User: The target is a transposase IS200-like domain-containing protein from Planctomycetia: MNDSPLGLFITWTVYGTFLPGDARHWRHRIGGEQPSSAGLQRWHQERLVHPVILLDNKMRQLASDSIAEMTDFRDWTIWNIQARTNHVHVVVSAPGYAPALVRDQMKAQATRGLRRSFPVFVDRPVWTTKGDIQFLDTEADIETCVRYLSEAQDRKGRDQ

The starting design is a 71-residue minibinder: YSKQFLIFLDEVLFMIRFLFHKNPEISPERQKEIIAEGVKRYTEAFNAGKITDRESFDRFLDAFLDEAAAN

In silico complex, binder last:
């Protein structure tokens, strides 16, 4: 019987986009992202059933607020939420809940919020399927992860 | 029932409770009706093979919640 991890670092991406490499740096401090290929990205986008819709500032804030409302009702602890142009990072403690359930419910709540306010998302995917989950075993892991995300946010503070 | 059936059922029940939290004017009698209808319609849709993945489940759940909120 597995014990629940102390925290979860969860990342998911906008439909039609790739998982960002910074989700993998927080623990090792070494970039491991493969060089991107504009040709591979364009090939992938040309095969999508629906166009890619990136998140503007209002969409990002709404996604964050929608997640926070649900997690507050669940009594889950949000340490950090970072909704960005093409992905979302959440650092969360949800003892007693399966990690995939935590991810999927947060994604679903963000989707409901977005579709309610932005009709462009109705009847098409907002996110890719599933998403990355990394376990945070100690309070120090949580602190380091949140600090890493905050420092990455500072480097990208000029993003639209 | 399968593990997937139970995981989605738990989410149906959670989202119904969340609906009641956001809509405290819904009477206790109406709450019981919504719970019963949600479980019934979810079970029928799942057994009919209409709920096969996250997307089809979300479509079911969103439609049900919208109807429940409107009544």
């Amino acid at each position: 019987m597995n014990d629940s991890p102390l925290g979860l670092f969860i990342t998911w991406t906008v439909y039609g986009t790739f998982l960002p490499g910074d989700a993998r740096h927080w623990r090792h401090r070494i970039g491991g992202e493969q060089p991107s290929s504009a040709g591979l990205q364009r090939w992938h986008q040309e095969r999508l059933v629906h166009p890619v819709i990136l998140l503007d500032n209002k969409m990002r804030q709404l996604a964050s607020d929608s997640i926070a409302e649900m997690t507050d009702f669940r009594d889950w602890t949000i340490w950090n939420i970072q909704a960005r142009t093409n992905h979302v990072h959440v650092v969360v403690s949800a003892p007693g809940y399966a990690p995939a359930l935590v991810r999927d419910q947060m994604k679903a709540q963000a989707t409901r919020g977005l579709r309610r306010s932005f009709p462009v998302f109705v009847d098409r995917p907002v996110w890719t399927t599933k998403g990355d989950i990394q376990f945070l075993d100690t309070e120090a892991d949580i602190e380091t992860c949140v600090r890493y995300l905050s420092e990455a946010q500072d480097r990208k503070g000029r993003d639209q | 029932y399968s593990k997937q059936f139970l995981i989605f059922l738990d989410e149906v029940l959670f989202m119904i409770r969340f609906l009641f939290h956001k809509n405290p004017e819904i009477s206790p009698e109406r709450q019981k009706e919504i719970i019963a209808e949600g479980v019934k319609r979810y079970t029928e849709a799942f057994n009919a093979g209409k709920i096969t993945d996250r997307e089809s489940f979300d479509r079911f759940l969103d439609a049900f919640l919208d109807e429940a909120a409107a009544n």

How does it sit?

Reply: The binder's first helix lays Phe14, Phe18 and His21 over a helical target patch formed by Glu69, Met70, Phe73 and Arg74. Its third helix sets Arg54 against target Asp104, while binder Glu11, Asp58 and Asp62 form salt bridges with target Arg112. Every structure and binding outcome here is computed, not measured.

User: Is the Glu11Arg variant predicted to bind worse than the start?

Reply: Yes, it is worse. In the first helix, Glu11 packs on target Gln105 and pairs with Arg112. Arginine trades these for a hydrogen bond to target Gln109. Despite new contacts elsewhere, a positive charge probably suits this arginine-rich surface poorly.

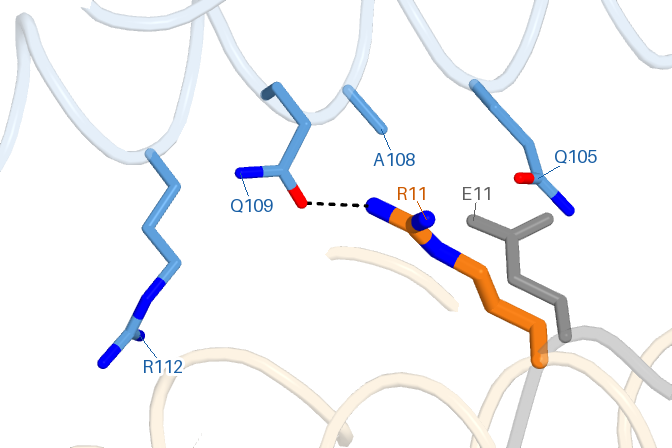
Glu11Arg is shown with target Gln105, Gln109 and Arg112, the old side chain gray, the new orange and the target's residues blue. Only one of the repeated predictions is pictured each time, with dashes for its possible hydrogen bonds; the text counts only contacts that most of the models share.

User: Is His21Val likely to strengthen binding?

Reply: No, it is predicted to weaken it. Both side chains rest on target Phe73 from the first helix, but a small, branched valine may cover that ring less well than a flat histidine.

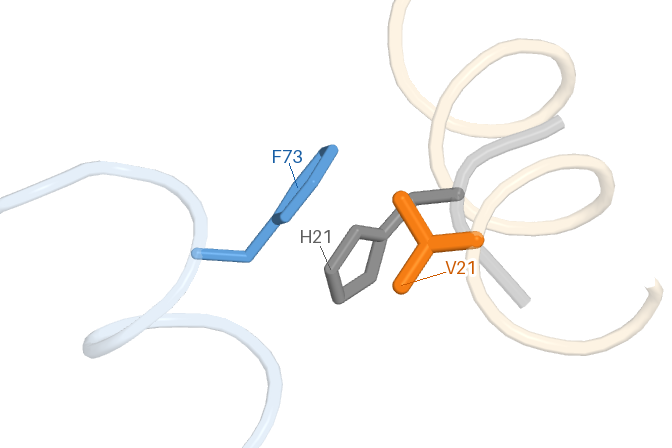
His21Val is shown with target Phe73.

User: If we swap in Met15Gln, does the modelled hold change?

Reply: Yes, it holds on better. Methionine in the first helix lies against target Arg112, whereas glutamine hydrogen-bonds to target Gln109. An amide seems the better match for this polar stretch. The swap is carried into the working design.

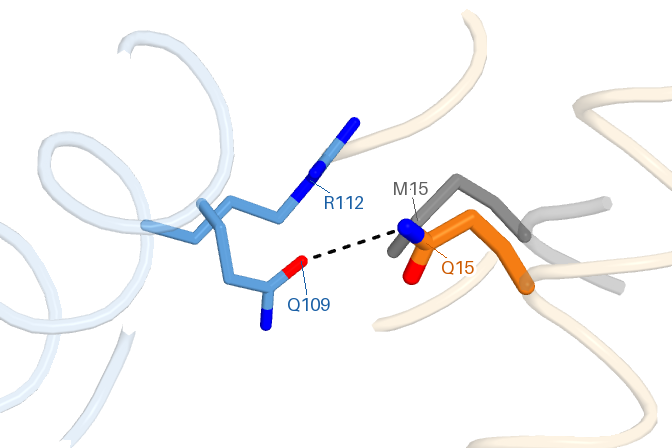
Met15Gln is shown with target Gln109 and Arg112.

User: What is the expected affinity change for Glu11Gln with Lys22Leu?

Reply: A decrease. In the working design, Glu11 hydrogen-bonds to target Gln105, and Lys22, further along the same helix, packs on target Glu69. Both replacements only graze the target. Either loss could be responsible.

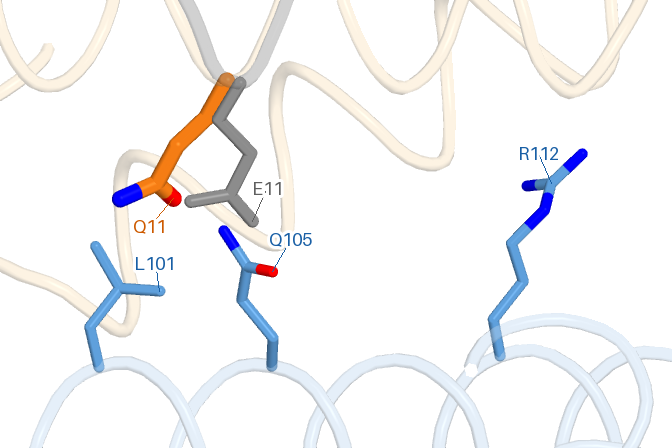
Glu11Gln is shown with target Leu101, Gln105 and Arg112.

User: Assume Phe18Lys is introduced. Is binding predicted to drop?

Reply: Yes, steeply. Phe18 nestles against target Glu69, Met70 and Phe73, and with lysine no reliable binding arrangement emerges. Putting a charge in place of the ring probably disrupts this largely hydrophobic contact.

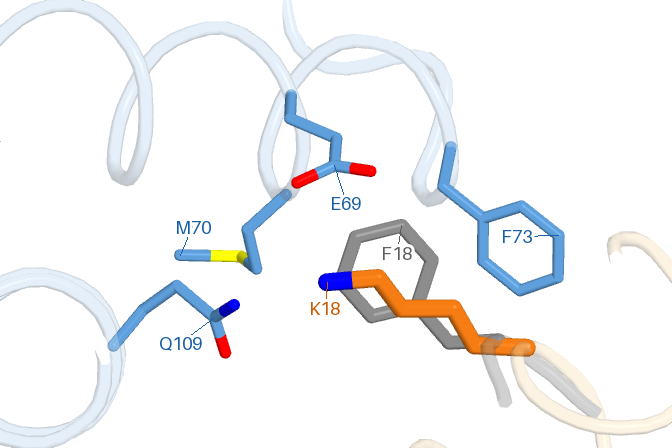
Phe18Lys is shown with target Glu69, Met70, Phe73 and Gln109.

User: Is the variant with Asp58Asn and Asn71Gln predicted to bind worse?

Reply: No, it is better, and both swaps stay. Asp58, in the third helix, now only brushes target Ala108 and Arg112, and asparagine brushes just Ala108. The binder's terminal residue 71 makes no lasting contact either way. These contacts don't explain the gain.

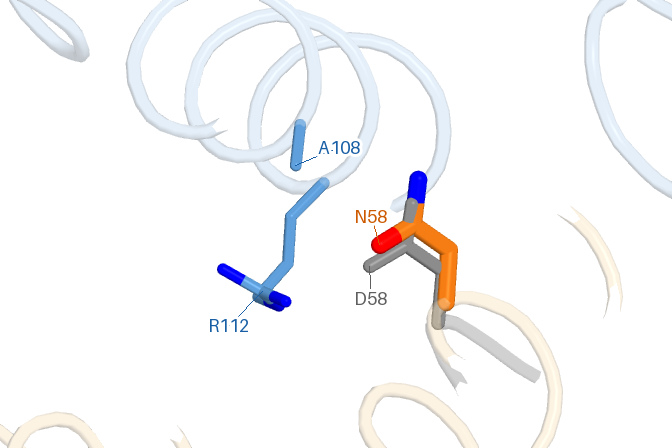
Asp58Asn is shown with target Ala108 and Arg112.

User: Is Leu61Glu likely to strengthen binding?

Reply: No, it is predicted to weaken it greatly. Either side chain hardly reaches target Arg112 from the third helix. The cause may lie within the binder, where leucine could help hold the helices together.

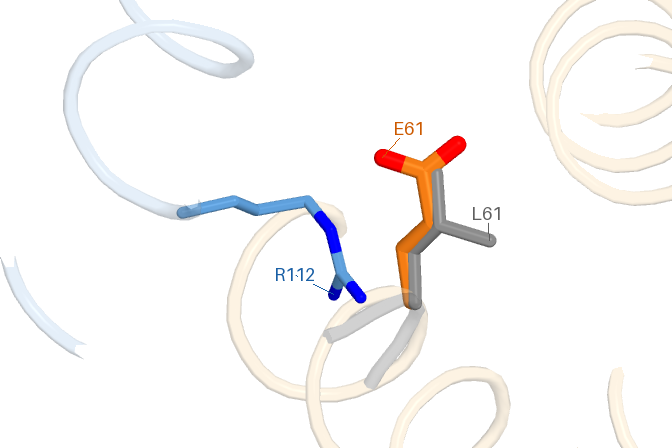
Leu61Glu is shown with target Arg112.

User: With His21Tyr and Leu65Glu swapped in, does the modelled hold change?

Reply: Yes, it loses a great deal of hold. Tyrosine keeps histidine's contact with target Phe73. In the third helix, Leu65 packs on target Arg112, and glutamate instead forms salt bridges with Arg112 and Arg116. Those look favorable, so the loss may reflect the missing leucine, though this pair cannot establish that.

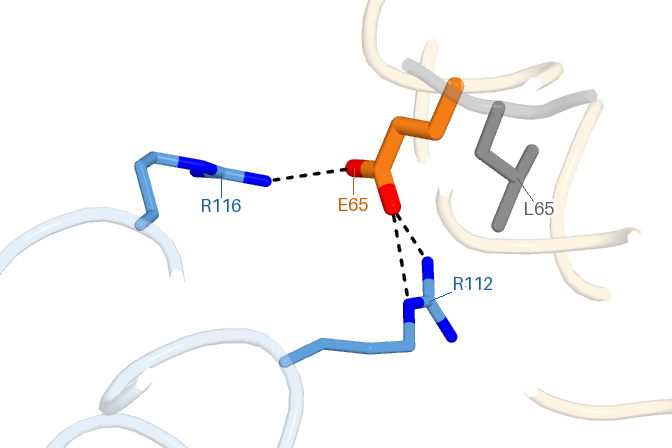
Leu65Glu is shown with target Arg112 and Arg116.

User: What is the expected affinity change for Arg54Ile with Arg59Asp?

Reply: An increase, and both third-helix swaps join the working design. Isoleucine packs on target Asp104 as arginine does, and position 59 has no stable target contact before or after. Binder Glu11 moves from target Gln105 to pair with Arg74 and touch Leu101, Asn58 gains a hydrogen bond to Gln105, and Leu65 eases off Arg112. Shedding positive charge may help against this basic surface, but neither swap can be credited alone.

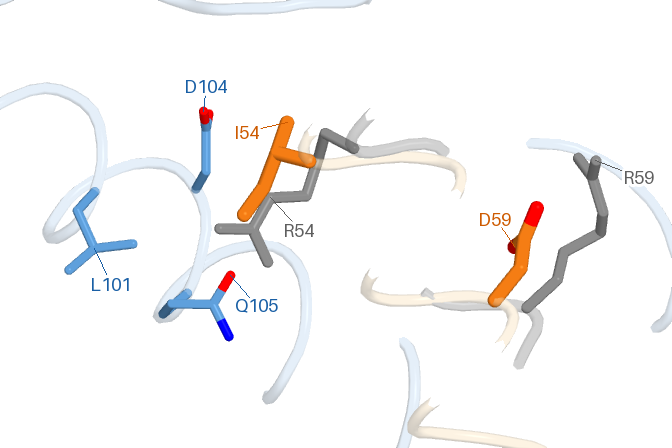
Arg54Ile and Arg59Asp are shown with target Leu101, Asp104 and Gln105.

User: Assume Glu11Phe is introduced. Is binding predicted to drop?

Reply: Yes, sharply. The salt bridge from this position to target Arg74 disappears, and the ring settles against target Met70, Gln105, Ala108 and Gln109. The binder shifts, pulling its Phe18 off Met70 and its Ile54 off Asp104. The new packing apparently cannot make up for that displacement.

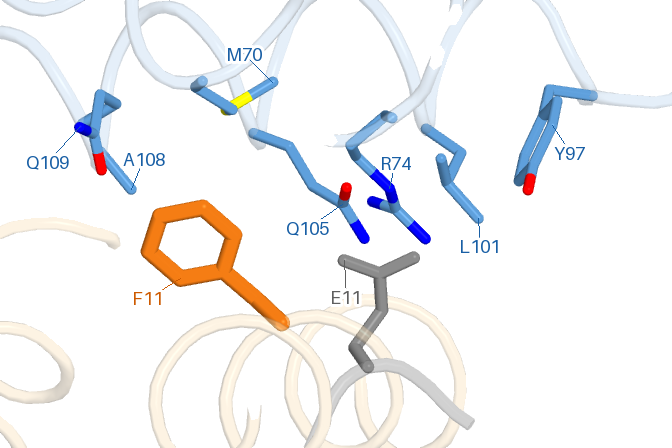
Glu11Phe is shown with target Met70, Arg74, Gln105, Ala108 and Gln109.

User: Is the variant with Glu11Asp and Phe18Ile predicted to bind worse?

Reply: Yes, far worse. The shorter acid pairs with target Arg112 instead of Arg74, while isoleucine keeps target Phe73 but loses Glu69 and Met70. The binder again changes position. Both reach and ring area may matter, but their effects aren't separated here.

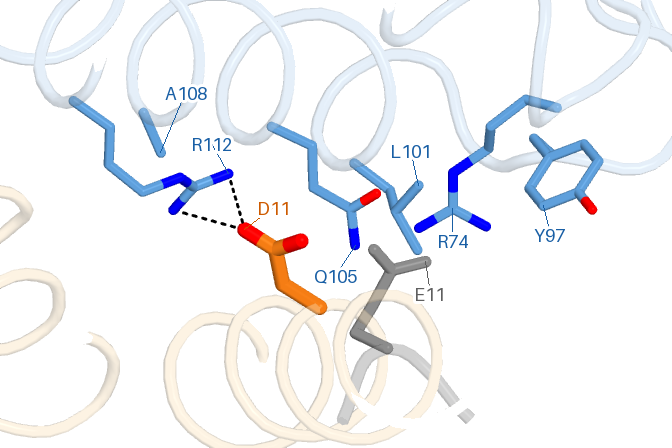
Glu11Asp is shown with target Arg74, Leu101, Gln105 and Arg112.

User: Is Leu65Glu on its own likely to strengthen binding?

Reply: No, it is predicted to weaken it. In this working design both side chains merely skim target Arg112, and with glutamate, binder Gln15 loses its hydrogen bond to target Gln109. Leucine may help position the helices.

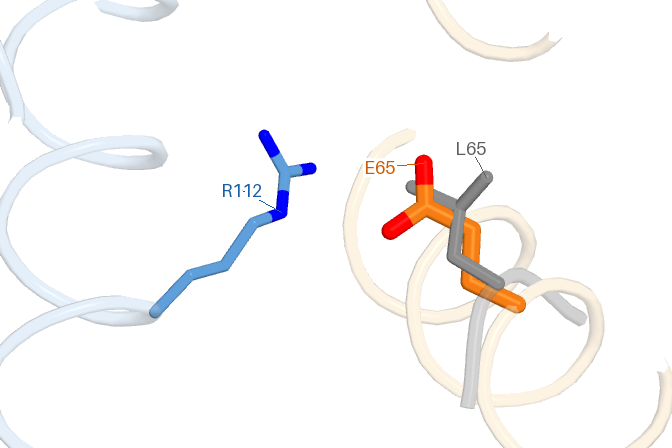
Leu65Glu is shown with target Arg112.

User: If we swap in Ile54Leu and Asn58Leu, does the modelled hold change?

Reply: Yes, it loses hold badly, with no dependable placement on the target. Ile54 packs on target Asp104, and Asn58 now hydrogen-bonds to target Gln105 and Arg112. A leucine side chain cannot make those bonds, a plausible cause, though the change at 54 may contribute.

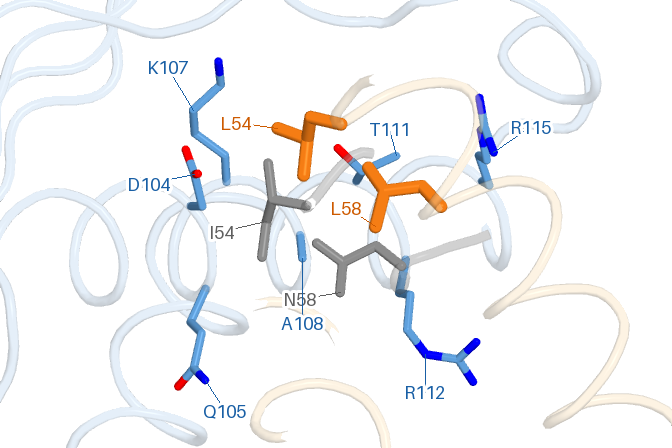
Ile54Leu and Asn58Leu are shown with target Asp104, Gln105, Ala108 and Arg112.

User: What is the expected affinity change for Leu65Tyr?

Reply: A large decrease. Tyrosine, like leucine, scarcely meets target Arg112, and the bond from binder Gln15 to target Gln109 again goes. Since both an acid and a bulky ring fare poorly, this site probably needs leucine's shape as well as its nonpolar character.

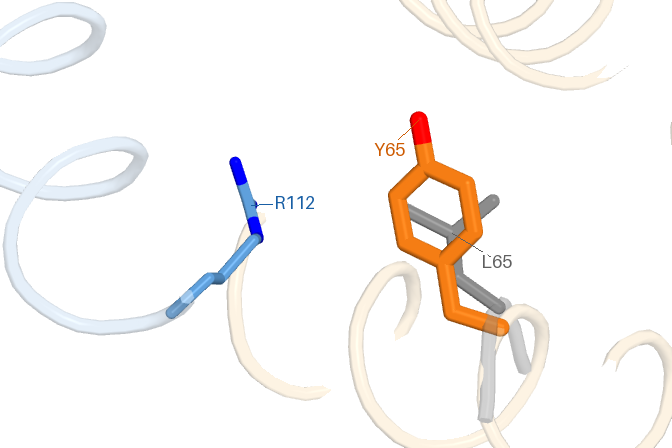
Leu65Tyr is shown with target Arg112.

User: Assume Asn58Asp is introduced. Is binding predicted to drop?

Reply: Yes, by a lot. Restoring aspartate reduces the hydrogen bonds with target Gln105 and Arg112 to glancing contacts, and binder Arg17 leaves target Phe73. Asparagine can both donate and accept hydrogen bonds, and it avoids placing a negative charge near target Asp104. This suggests it contributes to the earlier gain with Asn71Gln.

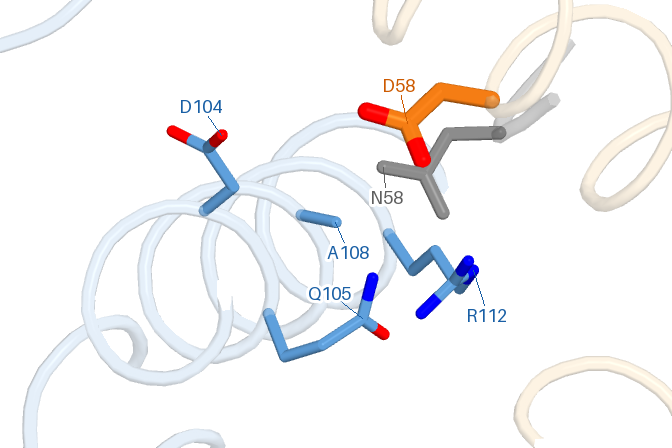
Asn58Asp is shown with target Asp104, Gln105, Ala108 and Arg112.

User: Is the Phe57His variant predicted to bind worse?

Reply: Yes, it is worse. Phe57, in the third helix, has only a faint contact with target Gln105, and histidine has no consistent one. So small a change explains little, and the more polar ring may pack less well within the binder.

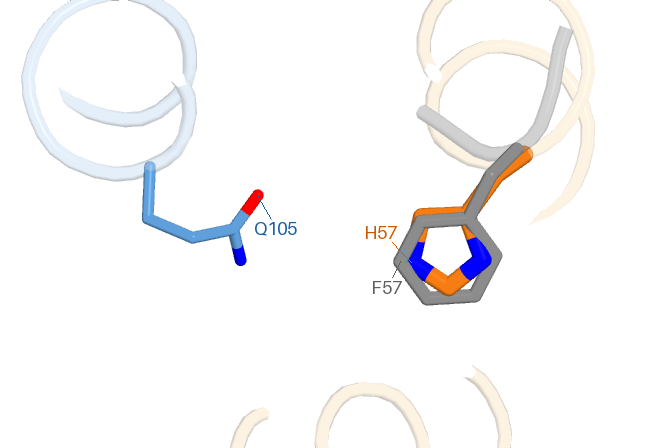
Phe57His is shown with target Gln105.

User: Are His21Tyr and Asp66Trp together likely to strengthen binding?

Reply: No, the prediction is about neutral, so the working design stands. Tyrosine still lies on target Phe73. Asp66, in the third helix, grazes target Arg116, while tryptophan finds no steady partner. Binder Lys22 turns from Arg116 to pair with target Glu69. Another ring at 21 seems tolerated, unless the swaps offset each other.

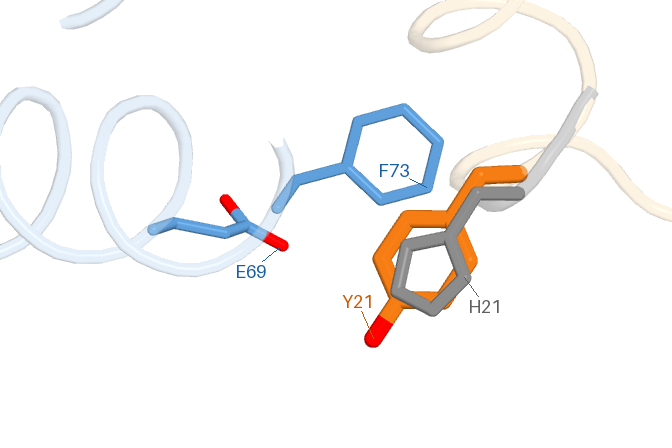
His21Tyr is shown with target Glu69 and Phe73.

User: With Phe14Tyr and Lys22Leu swapped in, does the modelled hold change?

Reply: Yes, it loses much of its hold. Phe14 packs on target Met70, Phe73 and Arg74, but tyrosine keeps only Arg74. Leucine at 22 rests on target Glu69 and removes a like-charge encounter with Arg116. The added hydroxyl may fit the hydrophobic patch poorly, although Lys22Leu appears in both this and an earlier weaker variant.

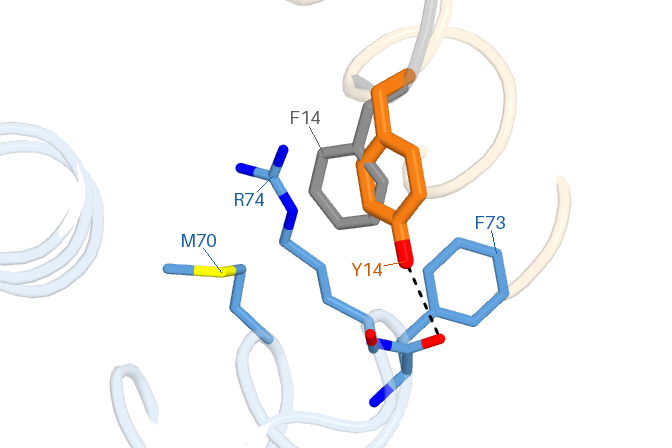
Phe14Tyr is shown with target Met70, Phe73 and Arg74.

User: What is the expected affinity change for Glu11Asn with Arg17Val?

Reply: A large decrease. Asparagine packs on target Gln105 and gives up the Arg74 salt bridge, while valine keeps Arg17's contact with target Phe73 from the first helix. The binder shifts, and its Asn58 loses its hydrogen bonds. Losing Glu11 is a plausible cause, but valine's part is unresolved.

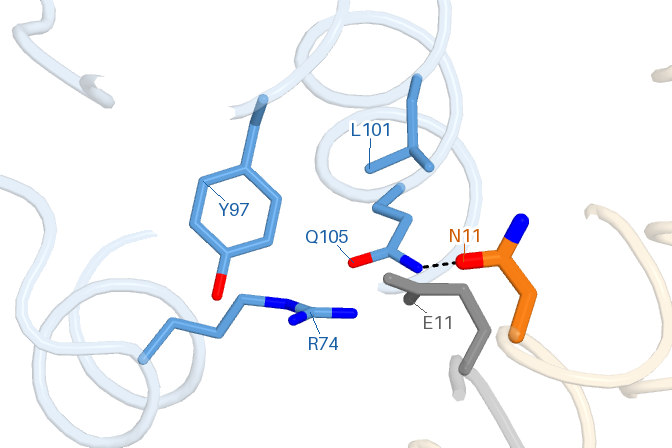
Glu11Asn is shown with target Arg74, Leu101 and Gln105.

User: Which design comes out best overall?

Reply: The one carrying Met15Gln, Arg54Ile, Asp58Asn, Arg59Asp and Asn71Gln, which has a confidently modelled interface and is predicted to bind far better than the start: YSKQFLIFLDEVLFQIRFLFHKNPEISPERQKEIIAEGVKRYTEAFNAGKITDIESFNDFLDAFLDEAAAQ

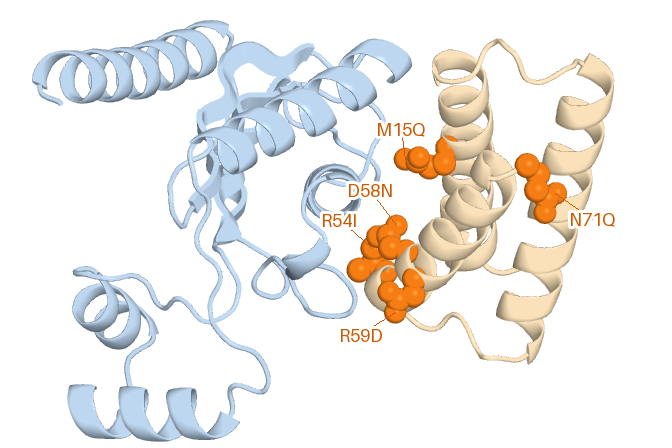
The whole final complex is shown with the target pale blue, the binder pale orange and the side chains that differ from the start as orange spheres.

User: What does this target want from a binder?

Reply: The predictions favor phenylalanines at binder positions 14 and 18 over target Met70 and Phe73, with a ring at 21 also on Phe73. Around them they favor specific polar partners: binder Glu11 for target Arg74, Gln15 for Gln109, and Asn58 for Gln105 and Arg112. Binder Asp62 also pairs with Arg112, though no swap tests it. Ile54 against target Asp104 and Asp59 are favored as a pair over the original arginines.

Binder Phe57, Leu61 and Leu65 are best kept despite their light target contact, probably because they support the fold. The predictions argue against replacing Glu11, putting a charge at 18 or shrinking 21 to valine. Even on this arginine-rich surface, they disfavor acids at 58, 61 and 65.